An arginine projecting from a helix was the landmark of this site on ribosome-binding factor A from Bacteroidota, with hydrophobic side chains and a methionine-bearing loop nearby. The binder was an antibody Fv. Every structure and every effect on binding described here came from computation, not from an experiment.

Target sequence: MDSLRTTKISRLLQKELGELFRLETQKMRGMMISVTEVRVSPDLSIARVYLSIFPEDNSKAVIKAIQERAATVRFDLGKQVGSQLRKIPELIFHLDTSISYAERIDELLRQNPTSPVSEDEEQ

Starting Fv: VH: QVQLVQSGAEVKKPGASVKVSCKAFGYSFTNSLMHWVRQAPGQGLEWVGWIFYVIGKTNYAQKFQGRVTMTRDTSISTAYMELSRLRSDDTAVYYCARVPFFSRGDIIWGQGTMVTVSS VL: DIQMTQSPSSVSASVGDRVTIACRASESIRNELNWYQQRPGKAPQLLIYAATFLLSGVPSRFSGSGSGTDFTLTINSLQPEDFATYYCQQDPPSSWTFGGGTKLEIK

The two are predicted to dock like this:
């Protein structure tokens, strides 16, 4: 029951945080930030938010910049989901480098199906 | 308590270049767009462009394309705007303005730098 | 490019008056509009963001309204410190555009 509830909350937060980041990155043409995963603690005190950032240059600095604004993001999130959640978790942002690499490979395979598959992963 | 302090007034001749600095105190520049806006004497505000401080990406107003260069030095929390081939109608106060990620009205302006272009 | 048309270009008013300043965008900018106050020799100061939200510390006599293309700044019961120039500014995804300004002068 708690596992099912935390899974539903994680999906809600991923959706709503994804929309918030989409709106924000519209201001900076050529950058994309995707919410790849949200992990919520059972007591709803913390949500760990995993971000894929493209282009990857300076992605660690971008994560730090987002973390410095975490309280503002949490406030905006609360406006979107406050009727659905008793408590809005504190947000901790993490860089997800594995998804950007995998997405890149998947995109190349879809666009160039005759190209040899190369496994340059896990760096 | 974020504060932006700009370099001092400049007097230049037509054809020269000017480089205005904007230094941040009490806050990291890495989470900001830095806009530049100018105002000719007795005139309105005119947007020059921005630099995304974290990655150095820039976007210039069409009017200034080819004459303006915006840069930053992350080690000293400073953004720069350089305007070349100056003309008398470039005489203006030049402002920097910081907009953080997820801004909610927390836009911070520098005090302005007067650039006078005269022969 | 979006154009911002601000009216009137100037207005004379007395302390205690109510003043309304209009701003029109050439295309819909939803609620992505800011209002600034600028006193002579000073940098612009943000009053209102997202068309209607007062910045912390801004007196409640200031209010913003509108969405889409038509926006209004209203100042109720003018005070001596309110005599300044006011600018609307679109805050769009990629650039800033300012209105031409409205100079509010004491009558």
């Amino acid at each position: 029951m708690d596992s099912l509830r935390t899974t539903k909350i994680s999906r809600l937060l991923q959706k709503e945080l994804g929309e918030l980041f989409r709106l924000e990155t519209q201001k900076m043409r050529g950058m994309m930030i995707s919410v790849t995963e949200v992990r919520v603690s059972p007591d709803l005190s913390i949500a760990r938010v995993y971000l894929s950032i493209f282009p990857e240059d300076n992605s660690k600095a971008v994560i730090k910049a987002i973390q410095e604004r975490a309280a503002t993001v949490r406030f905006d999130l609360g406006k979107q989901v406050g009727s659905q959640l008793r408590k809005i978790p504190e947000l901790i942002f993490h860089l997800d480098t594995s998804i950007s690499y995998a997405e890149r490979i998947d995109e190349l395979l879809r666009q160039n199906p005759t190209s040899p598959v190369s496994e340059d992963e896990e760096q | 308590q974020v504060q932006l302090v700009q370099s001092g007034a400049e007097v230049k001749k037509p054809g020269a270049s000017v480089k205005v600095s904007c230094k941040a105190f009490g806050y990291s520049f890495t989470n900001s767009l830095m806009h530049w806006v100018r105002q000719a004497p007795g005139q309105g505000l005119e947007w020059v462009g921005w630099i995304f401080y974290v990655i150095g990406k820039t976007n210039y107003a069409q009017k200034f394309q080819g004459r303006v260069t915006m840069t930053r030095d992350t080690s000293i929390s400073t953004a720069y705007m350089e305007l070349s081939r100056l003309r008398s109608d470039d005489t203006a106060v030049y402002y920097c303005a910081r907009v953080p990620f997820f801004s909610r009205g927390d836009i911070i302006w520098g005090q302005g730098t007067m650039v006078t272009v005269s022969s | 490019d979006i154009q911002m048309t601000q009216s009137p270009s100037s207005v004379s008013a007395s302390v205690g008056d109510r003043v309304t300043i209009a701003c029109r965008a050439s295309e819909s900018i939803r609620n992505e509009l800011n209002w600034y106050q600028q006193r002579p020799g000073k940098a612009p100061q943000l009053l209102i963001y997202a068309a209607t939200f007062l910045l912390s510390g801004v007196p409640s006599r200031f209010s913003g309204s509108g969405s889409g293309t038509d926006f209004t700044l209203t100042i109720n019961s003018l005070q001596p410190e309110d005599f300044a120039t006011y600018y609307c500014q679109q805050d769009p995804p990629s650039s800033w555009t300012f209105g031409g300004g409205t100079k509010l002068e004491i009558k």

Numbering runs sequentially along each chain rather than by an antibody scheme, and binder residues are marked VH or VL. That arginine, target Arg69, began in a salt bridge with VH Asp106 and hydrogen-bonded to the CDR-H3 backbone. Each variant was made from, and compared with, the best design so far, called the parent sequence.

The first edit was VH Phe102 to Gln, in CDR-H3. The phenylalanine lay against target Leu20, Phe21, Glu24, Thr72 and Val73, with backbone hydrogen bonds to Glu24 and Arg69. The predicted call was a large reduction in binding. No reliable pose emerged, but a polar amide probably made a poor substitute for a ring between largely hydrophobic helical surfaces.

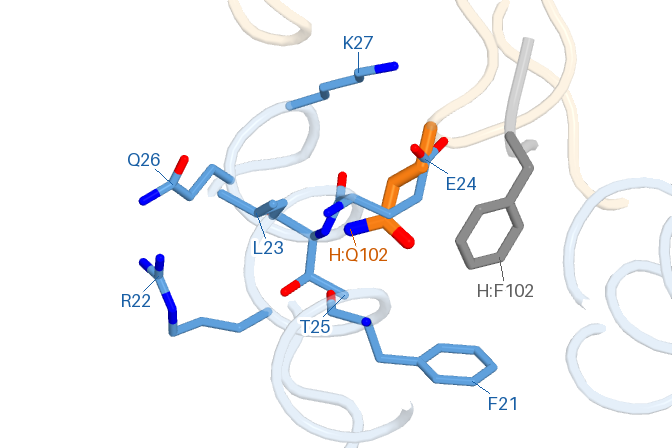
VH Phe102 to Gln, overlaid on the parent pose, with the old side chain gray, the new one orange and target residues Phe21 through Lys27 blue. The close-ups each come from a single predicted structure, whose polar contacts are dashed; only those that persist from model to model count as bonds in the text.

Next door, VH Phe101 to Trp enlarged a ring that touched target Met28, Met31, Ala65 and Ile66, at a position whose backbone bonded to Arg69. The computed consequence for complex formation was a loss. The variant could not be placed confidently, so crowding by the bulkier indole was only a plausible explanation.

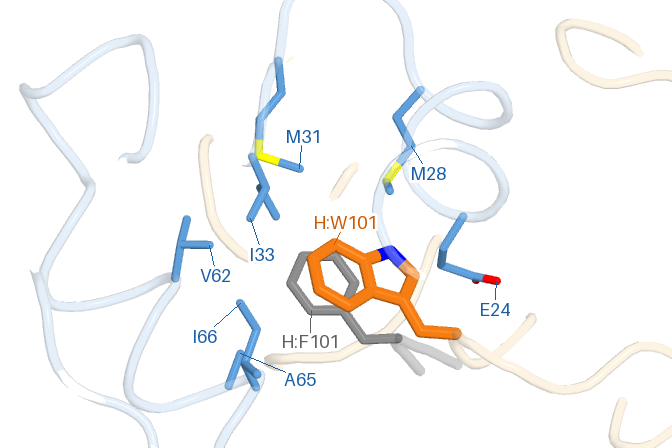
VH Phe101 to Trp, with target Met28, Met31, Ala65 and Ile66.

VH Phe101 to Asn put a small amide where that ring had met the target's methionines and helix. Carrying it, the Fv was predicted to be a much weaker binder than the parent sequence. Its contacts were uncertain, though asparagine likely left hydrophobic space unfilled.

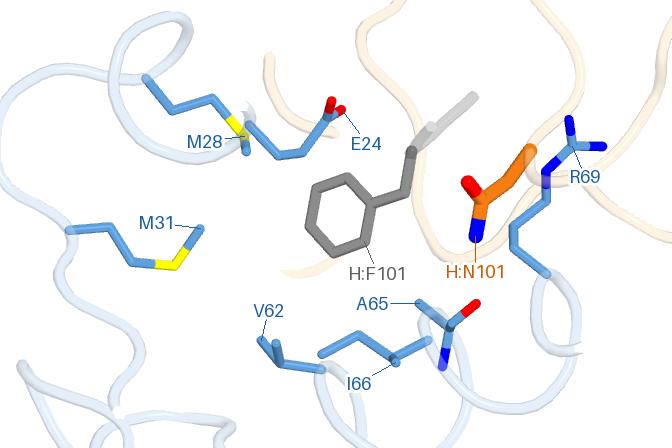
VH Phe101 to Asn, overlaid on the parent pose, near target Met28, Ile66 and Arg69.

VH Phe101 to Asp replaced the same nonpolar contacts with a negative charge near target Arg69. According to the prediction, this variant bound far worse than the parent sequence. There was no dependable structure to inspect. Presumably, stripping water from a carboxylate in that greasy spot cost more than the nearby arginine could repay.

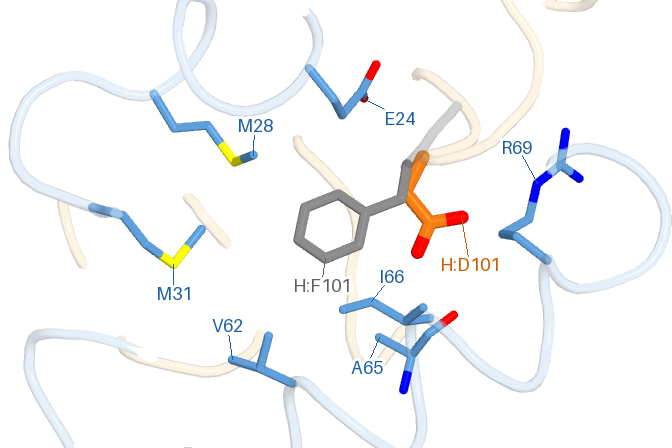
VH Phe101 to Asp, overlaid on the parent pose, near target Met28, Ala65 and Arg69.

In CDR-H2, VH Phe52 to Val shortened a side chain that rested on Met28 and Met31 of the target loop. Against the parent sequence, the variant bound more weakly in the model. Its pose was unresolved, but valine, although hydrophobic, may have lacked the reach and flat face to cover the methionines.

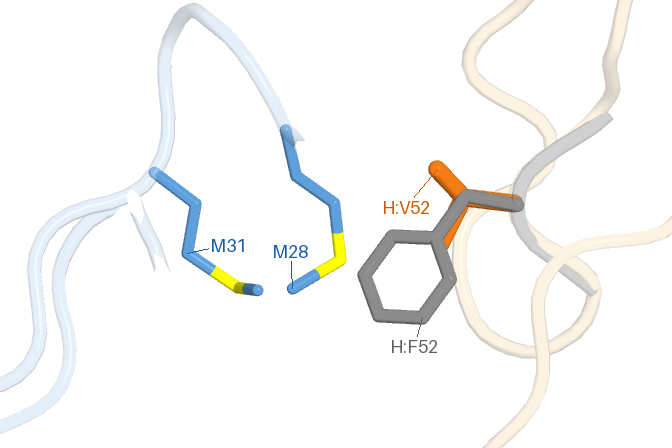
VH Phe52 to Val, overlaid on the parent pose, beside target Met28 and Met31.

VH Arg104 to Lys kept the charge of a CDR-H3 residue that leaned on target Thr72, formed a salt bridge with Asp76 and sat near the like-charged Lys79. Predicted binding after this edit was reduced. No trustworthy contacts were available, but the result suggested that the broad guanidinium group offered something beyond charge.

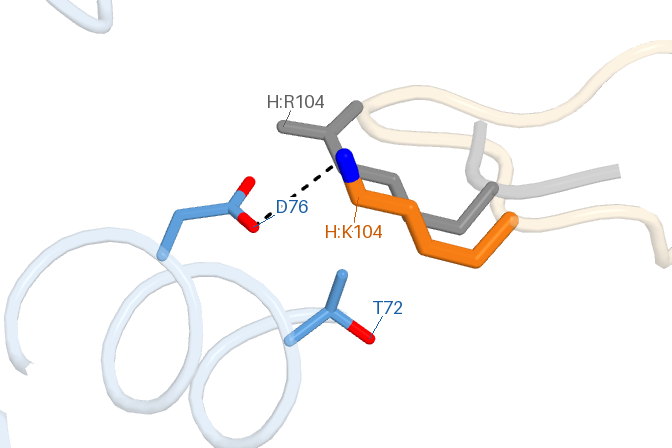
VH Arg104 to Lys, with target Thr72 and Asp76.

VH Phe102 to Val placed a small hydrophobic residue where the ring had spanned target Leu20, Phe21 and Val73. The predicted call was sharply reduced binding. The model settled on no clear pose. Taken with the glutamine result, this implied that merely being nonpolar was not enough here.

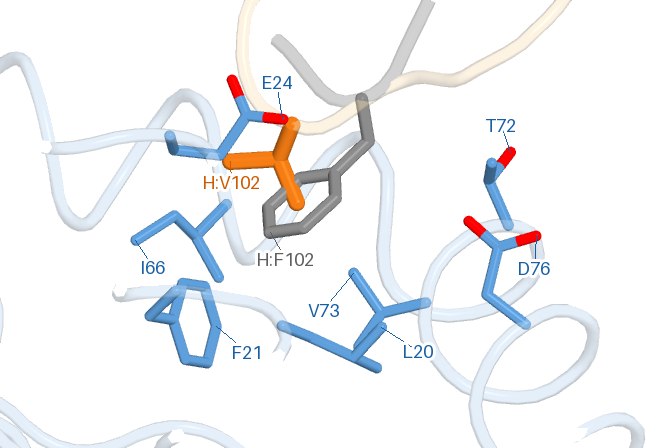
VH Phe102 to Val, among target Leu20, Phe21, Glu24 and Val73.

VL Pro92 to Tyr changed a CDR-L3 residue with no consistent target contact. For complex formation, the computed consequence was a gain, and this variant became the parent sequence. The tyrosine made no steady contact either. Elsewhere, VL Glu32 gained a salt bridge to target Lys27, VL Ser94 settled against that lysine, and VH Arg104 reached target Phe75, while VH Phe102 lost touch with target Thr72. The benefit was probably indirect, perhaps because removing proline let the loop rearrange.

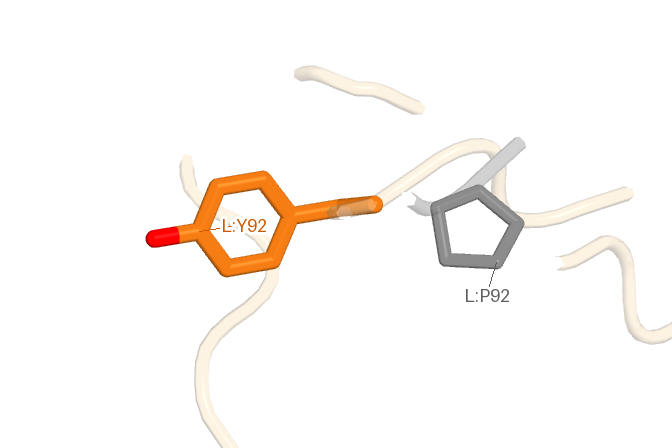
VL Pro92 to Tyr, with no target residue close enough to be drawn.

VH Arg104 to Lys was then made in this background, where the arginine lay against target Thr72 and Phe75. With lysine, the Fv was expected to be a far weaker binder than the parent sequence. Its placement was uncertain, but a slender lysine plausibly could not reproduce the packing of a flat guanidinium group.

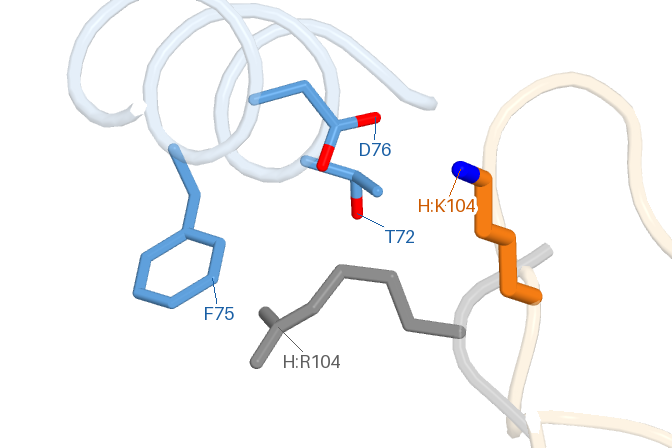
VH Arg104 to Lys, overlaid on the parent pose, near target Thr72, Phe75 and Asp76.

VH Ile55 to Val trimmed a CDR-H2 side chain touching target Asn58. By the prediction, the variant bound about as well as the parent sequence, which was retained. Valine still met Asn58, so the extra carbon apparently contributed little at this stage.

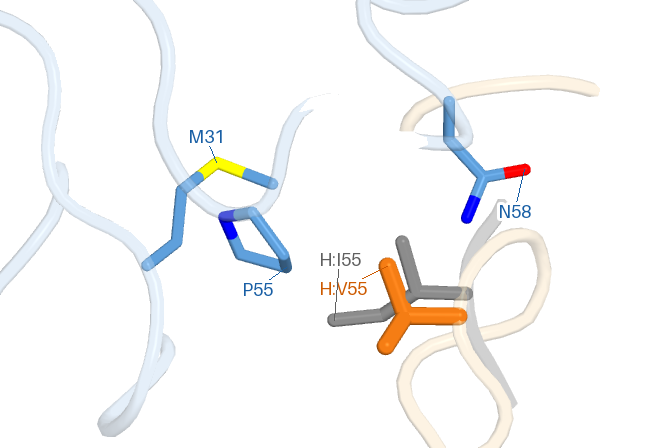
VH Ile55 to Val, with target Met31, Pro55 and Asn58.

VH Phe101 to Leu removed a ring that now contacted target Glu24, Met28, Val62 and Ile66. Set against the parent sequence, the variant bound tighter in the model, and the edit was carried forward. Leucine touched target Met28 and Ala65 and kept the backbone bond to Arg69. VH Asn31 gained contact with that arginine, although VH Leu33 left target Met28 and VL Arg30 approached the like-charged target Arg22. Leucine may have fitted the space more comfortably than either aromatic residue while supplying the hydrophobic surface that Asn and Asp lacked.

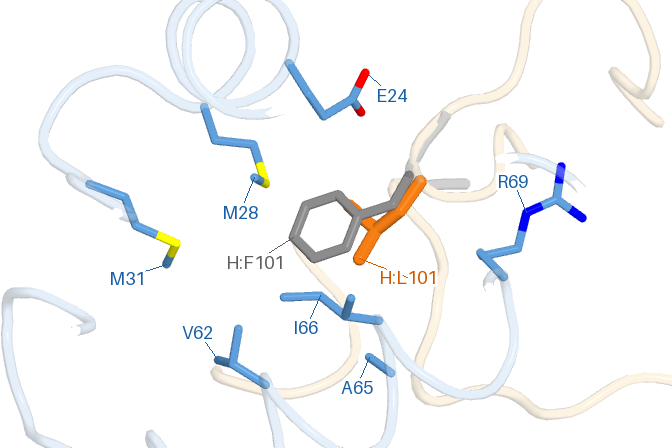
VH Phe101 to Leu, among target Met28, Ala65, Ile66 and Arg69.

VH Phe52 to Met put a flexible chain in place of the ring lying on target Met28 and Met31. Modelled binding afterwards was greatly reduced. Methionine kept both contacts, but VH Asn31 parted from target Arg69 and VH Leu101 from target Ala65, while VL Arg30 moved away from target Arg22. As valine had also fared poorly, a rigid aromatic face may have braced the surrounding interface.

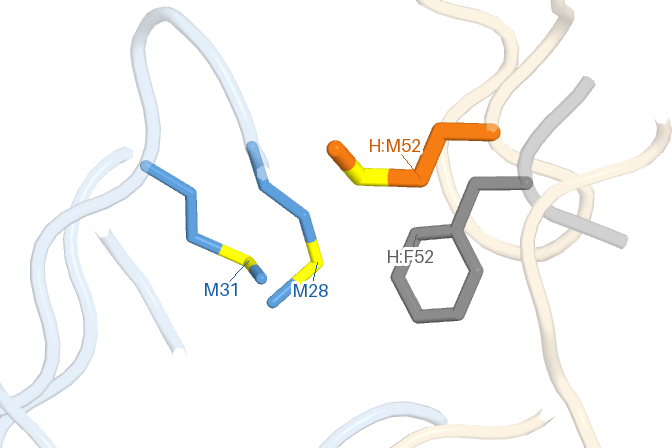
VH Phe52 to Met, beside target Met28 and Met31.

VH Phe102 to Ile introduced a branched aliphatic side chain where the ring met target Phe21, Glu24 and Val73. The prediction called it a large drop in binding. No convincing pose was found. With Gln, Val and Ile all well behind, this position seemed to need phenylalanine's length and flat shape.

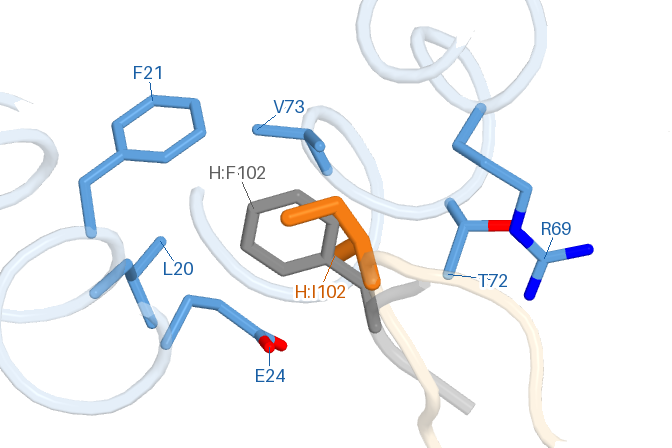
VH Phe102 to Ile, among target Leu20, Phe21, Glu24 and Val73.

VH Leu101 to Val shortened the residue nestled against target Met28 and Ala65. The computed effect on complex formation was a heavy loss. New contacts could not be assigned, but valine, which branches right next to the backbone, probably fell short of the surface leucine had reached.

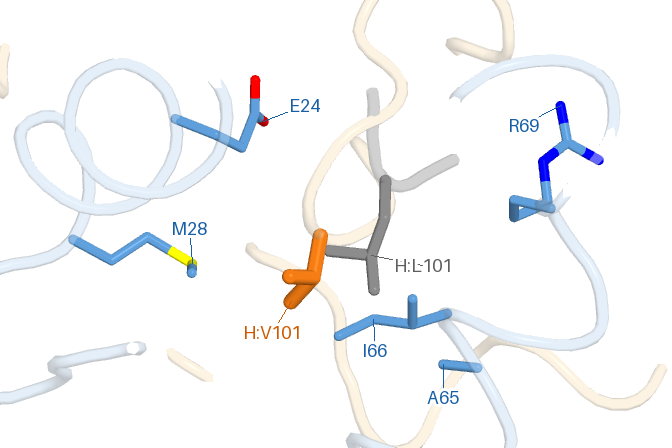
VH Leu101 to Val, with target Met28, Ala65 and Ile66.

In CDR-L3, VL Pro93 to Val altered a residue that only grazed target Gln26 and Lys27. Carrying it, the Fv was predicted to be a much stronger binder, and it became the parent sequence. Valine's own contact remained just as faint. However, VH Leu33 regained target Met28, VH Ile55 reached target Val62 and VH Lys57 met target Gly30. VH Phe52 lost target Met28, and VL Arg30 drew away from target Arg22. Local contacts did not explain the gain, though a freer loop may have let the whole Fv reseat.

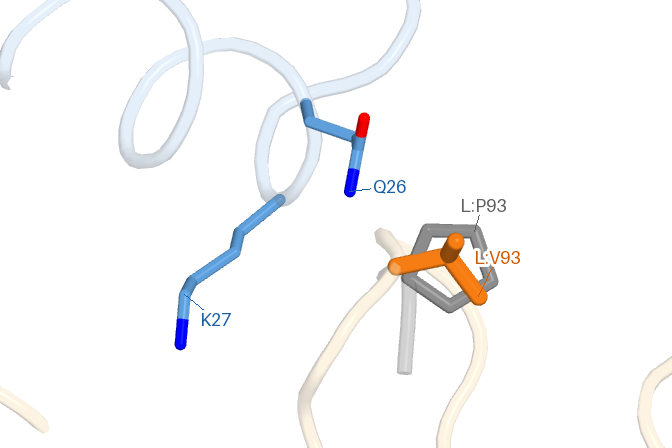
VL Pro93 to Val, with target Gln26 and Lys27.

VL Arg30 to Met removed the charge from a CDR-L1 residue resting on target Leu23. According to the prediction, binding was about the same, and the edit was not kept. Methionine also touched Leu23, suggesting that either long side chain could serve.

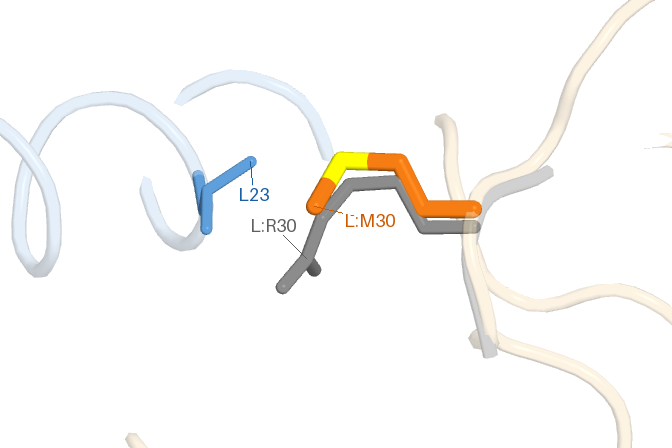
VL Arg30 to Met, beside target Leu23.

The best design overall combined VL Pro92 to Tyr, VH Phe101 to Leu and VL Pro93 to Val. It had a confidently modelled interface and was predicted to bind far better than the starting Fv.

Final Fv: VH: QVQLVQSGAEVKKPGASVKVSCKAFGYSFTNSLMHWVRQAPGQGLEWVGWIFYVIGKTNYAQKFQGRVTMTRDTSISTAYMELSRLRSDDTAVYYCARVPLFSRGDIIWGQGTMVTVSS VL: DIQMTQSPSSVSASVGDRVTIACRASESIRNELNWYQQRPGKAPQLLIYAATFLLSGVPSRFSGSGSGTDFTLTINSLQPEDFATYYCQQDYVSSWTFGGGTKLEIK

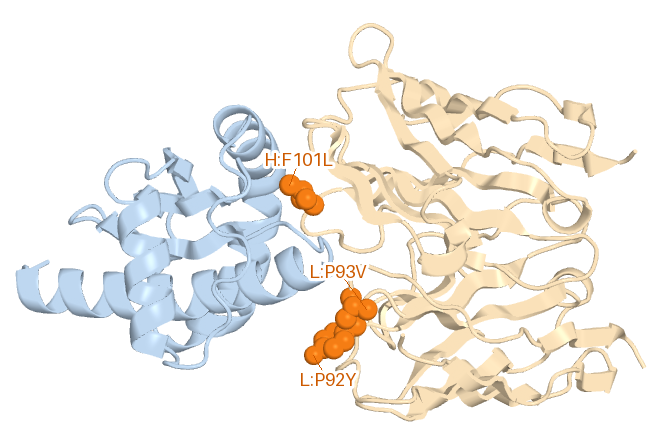
The whole final complex, with the target pale blue, the binder pale orange and the side chains that differ from the start as orange spheres.

For this target, the predictions favored a hydrophobic CDR-H3 tip held around target Arg69 by backbone hydrogen bonds and the VH Asp106 salt bridge. That meant phenylalanine at VH 102 against target Phe21 and Val73, and leucine at VH 101 against target Met28, Ala65 and Ile66. On the flanks, they preferred an aromatic ring at VH 52 by the target's methionine loop and arginine at VH 104 over target Thr72 and Phe75.

They also favored Tyr and Val over proline at VL 92 and 93. In that final arrangement, CDR-L3 hydrogen-bonded to target Gln26 and Arg29, while VL Glu32 and VL Asp91 paired with target Lys27. VH 55 and VL 30 each tolerated the one substitution tried. The choices to avoid, by these predictions, were polar, short or oversized residues at VH 101, loss of the ring at VH 102 or VH 52, and lysine as a stand-in for VH Arg104.